Designing a nanobody against an S4 domain-containing protein

A tryptophan on a helix, the only one in the sequence, marks the site on our target, an RNA-binding S4 domain-containing protein from a candidate division Zixibacteria bacterium. The binder is a nanobody. Every structure and outcome here is computed, and none is measured at the bench.

Target sequence: MRIDDYLSTVFLIKRRTVAKDWIQAGKVRLNGGRTKPGHDVNAGDLIEIYYKNHKLKVEVLEVPGKSIPKAQAENYYKPIEDLEV

Starting nanobody: QVQLVESGGGLVQAGGSLRLSCAASRRDILLLAMAWFRQAPGKEREFVAKIQLWSGITTYGDSVKGRFTISRDNAEYLVYLQMDSLKPEDTAVYYCAARIHLTDEDSPEEYDYWGQGTQVTVSS

Residues are numbered sequentially along each chain, not by an antibody scheme. That tryptophan is the target's W22, and the nanobody's CDR3 lies against it. CDR1 meets the target around A71, E74 and Y77, while CDR2 reaches Y51, H54 and the C-terminal strand. Each design makes one substitution in the nanobody and is compared with the template, the best design up to that point.

Q: What does D104->Y in CDR3 do?

A: Predicted binding is much weaker. D104 forms a salt bridge with the target's K27 and a hydrogen bond to the backbone of its K52, whereas with tyrosine the complex has no reliable pose. Trading a compact, charged group for a large neutral ring probably costs both interactions.

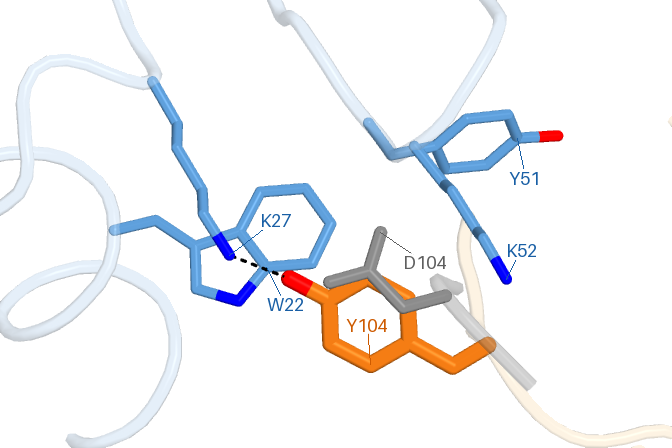
D104->Y near the target's W22, K27, Y51 and K52, with the old side chain in gray, the new one in orange and target residues in blue. In every panel, a dashed line is a polar contact in that particular model; only those that persist from model to model count as bonds in the text.

Q: How does L102->M, also in CDR3, fare?

A: It greatly weakens predicted binding. L102 nestles among the target's L12, W22, I49, Y51 and L56, and its backbone hydrogen-bonds to that of L12. The methionine design cannot be placed with confidence. Methionine is hydrophobic too, so this pocket seems to select for leucine's branched shape.

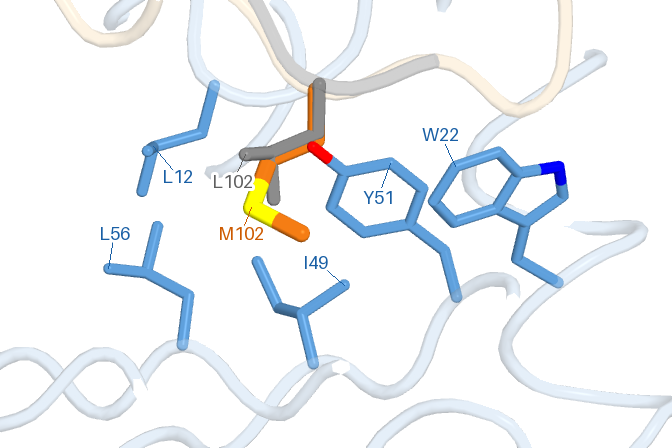
L102->M among the target's L12, W22, I49, Y51 and L56.

Q: What about an aromatic ring there, L102->F?

A: Again, predicted binding is far weaker. Leucine's pocket contacts and backbone hydrogen bond give way to an uncertain pose. A rigid ring may simply not fit between the target's W22 and Y51.

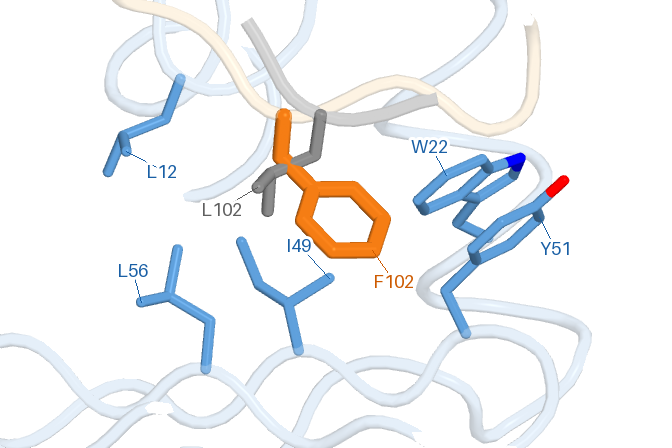
L102->F with the target's L12, W22, I49, Y51 and L56.

Q: In CDR1, what comes of L30->R?

A: Predicted binding is stronger, and this design becomes the template. Leucine rests on the target's E74 and Y77. Arginine keeps both, extends to P79 and hydrogen-bonds to the backbone of Y77, so its length and polar tip plausibly help. Elsewhere, the nanobody's I29, W54 and H101 gain contact with the target's K70, E81 and F11, respectively.

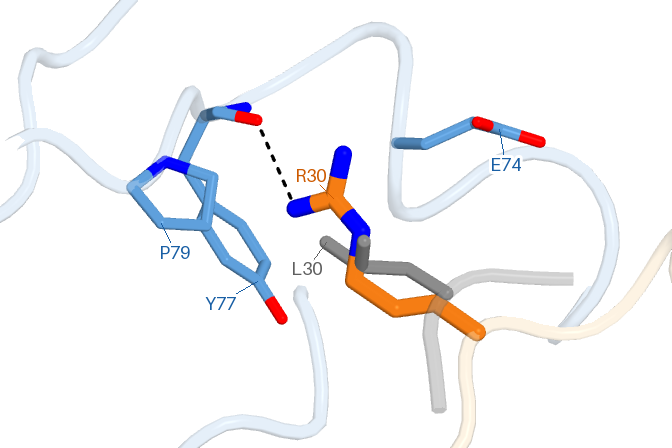
L30->R beside the target's E74, Y77 and P79.

Q: Back in CDR3, what happens with T103->W?

A: The prediction is for much weaker binding. Threonine only grazes the target's W22 and Y51, and the tryptophan design finds no dependable pose. Light contact need not mean spare room: so bulky a group may push the neighboring L102 out of its pocket.

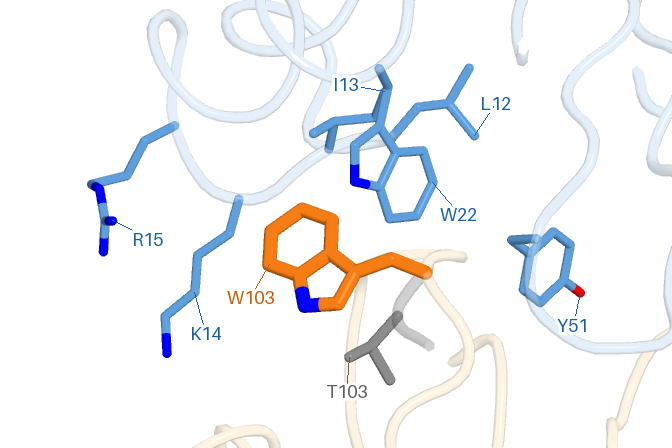
T103->W, overlaid on the template's pose, near the target's L12, I13, K14, R15, W22 and Y51.

Q: And Y113->S, at the end of CDR3?

A: Predicted binding is about the same, so the template stays. Tyrosine just brushes the target's K70, and serine makes no consistent contact. The ring apparently contributes little to this interface.

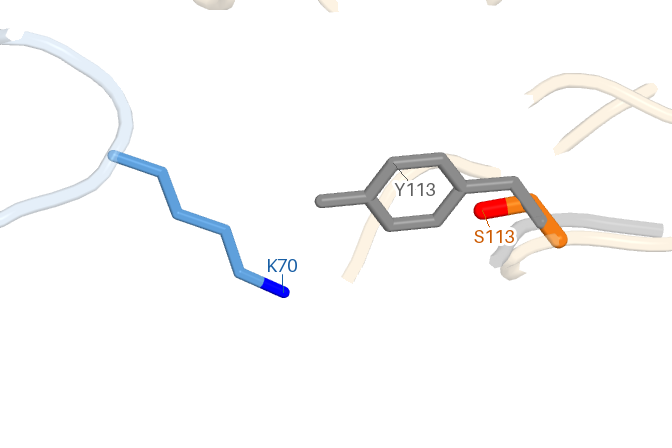
Y113->S near the target's K70.

Q: How does L102->F behave on the template carrying R30?

A: Here too, predicted binding is much weaker. Leucine still fills the pocket and pairs with the backbone of the target's L12, while phenylalanine leaves the pose unresolved. The gain in CDR1 does not make up for it.

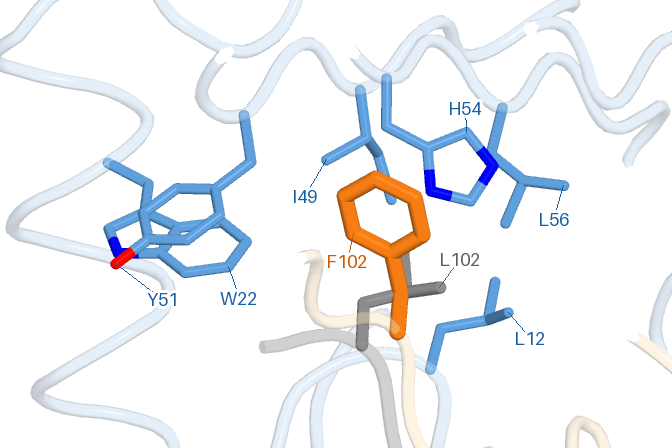
L102->F amid the target's L12, W22, I49, Y51, H54 and L56.

Q: What if CDR3 takes the isomer swap I100->L?

A: Predicted binding hardly changes, and I100 stays. Isoleucine lies against the target's F11 and K70, leucine against K70 alone. The nanobody's W54 also loses the target's E81 and D82. These particular contacts seem dispensable.

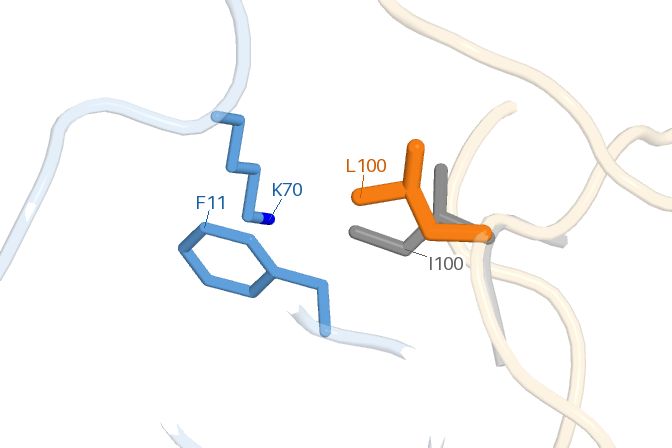
I100->L beside the target's F11 and K70.

Q: Moving to CDR2, what does W54->L bring?

A: Stronger predicted binding, and a new template. Tryptophan covers the target's P79, E81 and D82. Leucine keeps P79 and D82 but gives up E81, and the nanobody's I29 loses the target's K70. The contacts do not explain the gain, though a smaller hydrophobic group may sit more easily against this strand.

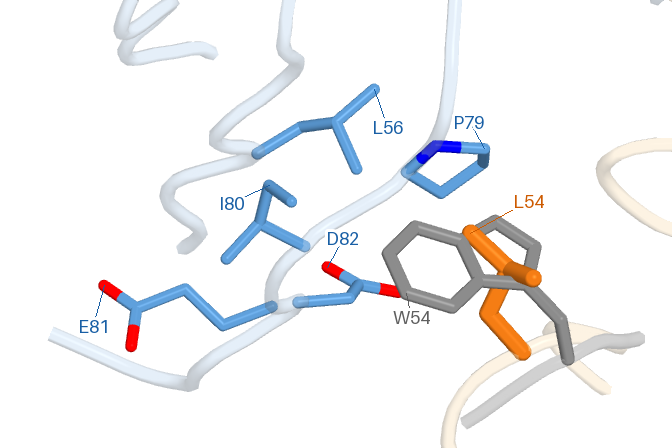
W54->L with the target's L56 and P79 through D82.

Q: From there, where does L54->F lead?

A: Predicted binding is stronger again, and F54 joins R30 in the template. Leucine contacts the target's P79 and D82, whereas phenylalanine lies along P79, I80 and E81. Aromatic rings often stack well on proline, and a single ring may offer that flat face without tryptophan's bulk.

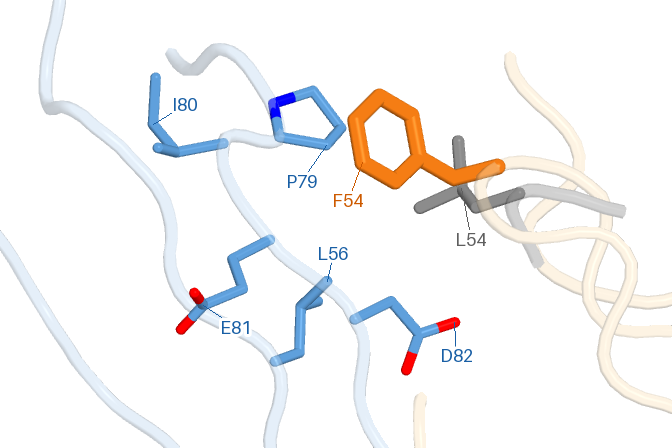
L54->F with the target's L56 and P79 through D82.

Q: Farther along CDR2, what is the effect of I57->S?

A: Weaker binding is predicted. In the current template, isoleucine presses on the target's D82, L83 and E84. Serine only skims the target's H54 and E84, and the hydrogen bond from the nanobody's S55 to D82 disappears. A small polar group probably covers too little of the strand.

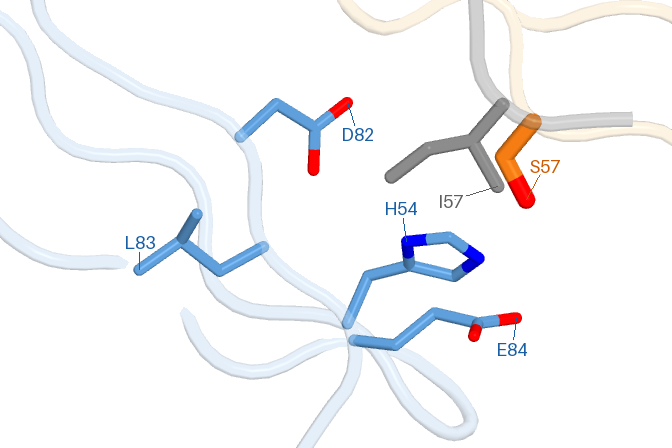
I57->S near the target's H54, D82, L83 and E84.

Q: And with I57->T?

A: Predicted binding is weaker here as well. Threonine branches like isoleucine, yet it settles on the target's H54 instead of D82, L83 and E84. Branching alone seems insufficient without the nonpolar bulk.

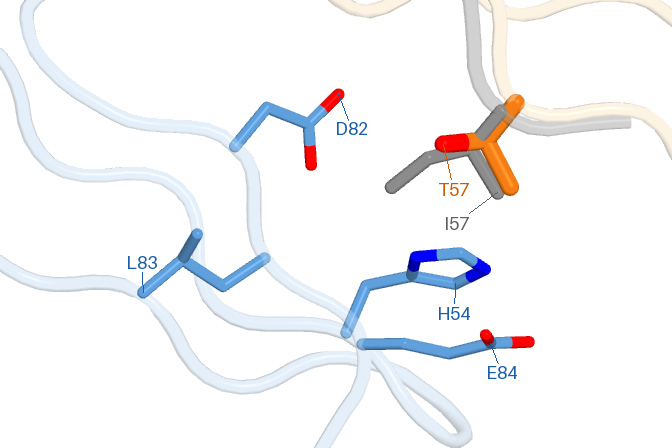
I57->T near the target's H54, D82, L83 and E84.

Q: Returning to CDR3, what follows from D104->T?

A: Predicted binding is far weaker. Threonine leans on the target's W22 and Y51, but the salt bridge to K27 and the hydrogen bond to the K52 backbone are gone. A hydrogen bond gained between the nanobody's Q52 and the target's H54 does not compensate. With small and large neutral replacements both faring poorly, the carboxylate is probably what matters.

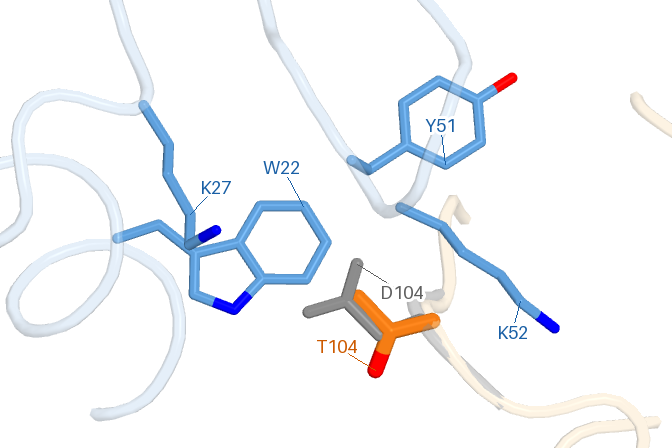
D104->T beside the target's W22, K27, Y51 and K52.

Q: How does I57->L in CDR2 compare?

A: Predicted binding is essentially unchanged, and I57 is retained. Leucine preserves isoleucine's contacts with the target's D82, L83 and E84 and adds H54. Set beside serine and threonine, this suggests that hydrophobic bulk matters more here than exact shape.

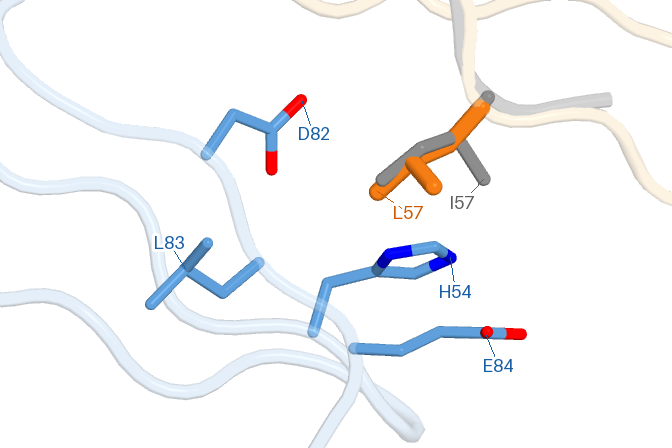
I57->L near the target's H54, D82, L83 and E84.

Q: What happens when S55->G removes a CDR2 side chain?

A: Predicted binding holds level, so the template keeps S55. Serine both touches and hydrogen-bonds to the target's D82. Glycine bonds to D82 through its backbone, and the nanobody's Q52 gains a hydrogen bond to the target's H54. The hydroxyl appears replaceable.

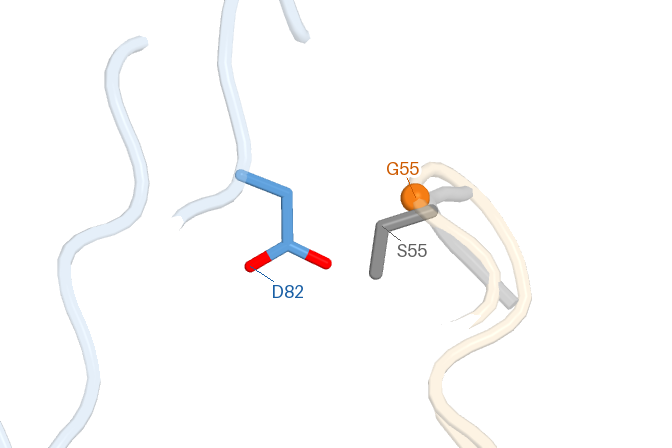
S55->G next to the target's D82.

Q: What does reversing the charge in CDR1, R30->D, do?

A: It makes predicted binding much weaker. Arginine spans the target's E74, Y77 and P79 and bonds to the Y77 backbone, while the aspartate design has no trustworthy pose. Aspartate is short and may be repelled by E74, which fits the order of arginine first, leucine next and aspartate last.

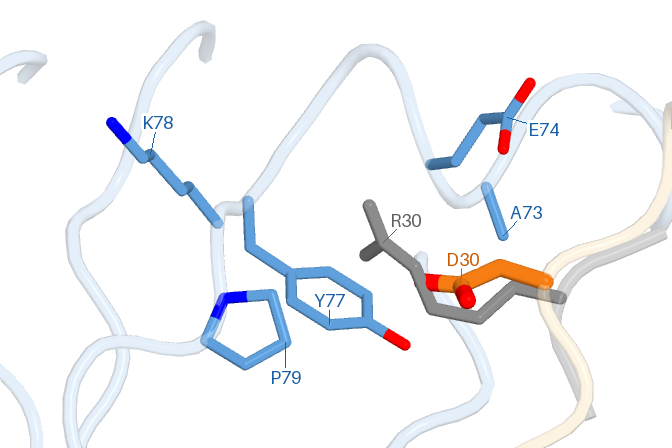
R30->D near the target's A73, E74, Y77, K78 and P79.

Q: In CDR3, what about T103->S?

A: There is no real change in predicted binding, and T103 stays. Serine, like threonine, makes only glancing contact with the target's W22 and Y51, and the nanobody's I57 picks up the target's H54. Given the tryptophan result, smallness seems to be the main requirement.

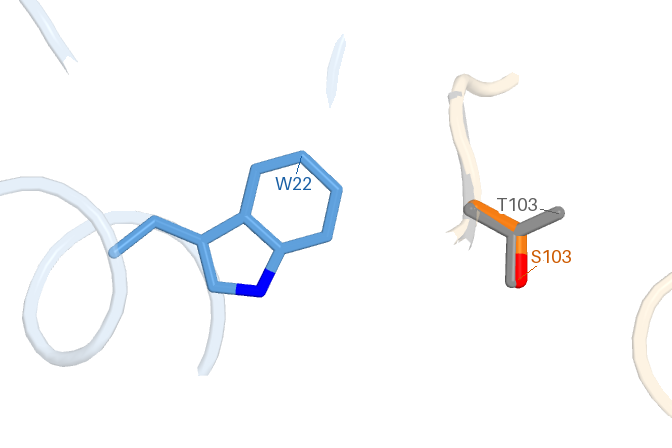
T103->S beside the target's W22.

The best design overall carries L30->R and W54->F, the latter reached by way of leucine. Its predicted binding is much stronger than that of the starting nanobody, and its interface is modelled with confidence.

Final nanobody: QVQLVESGGGLVQAGGSLRLSCAASRRDIRLLAMAWFRQAPGKEREFVAKIQLFSGITTYGDSVKGRFTISRDNAEYLVYLQMDSLKPEDTAVYYCAARIHLTDEDSPEEYDYWGQGTQVTVSS

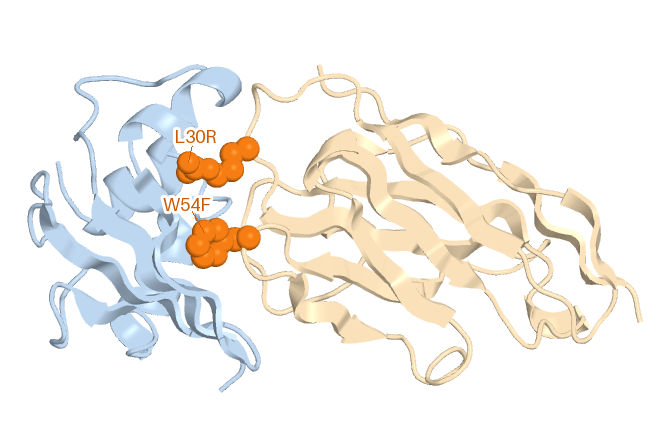
The whole final complex, with the target in pale blue, the nanobody in pale orange and the side chains that differ from the start as orange spheres.

What, then, does this target want from a binder? In CDR3, the predictions favor leucine at 102, seated in the hydrophobic pocket by the target's W22, and aspartate at 104, paired with the target's K27, with a small residue between them. The nanobody's H101, D106 and E109 also engage the target, at I13, K14 and K52, but their importance is untested.

In CDR1, the predictions favor arginine at 30, reaching across the target's E74, Y77 and P79. In CDR2, they favor phenylalanine at 54, ahead of leucine and then tryptophan, and isoleucine or leucine at 57 against the target's C-terminal strand. Nanobody positions 55, 100 and 113 tolerate the substitutions tried. They argue against methionine or phenylalanine at 102, tryptophan at 103, a neutral residue at 104, aspartate at 30 and a small polar side chain at 57.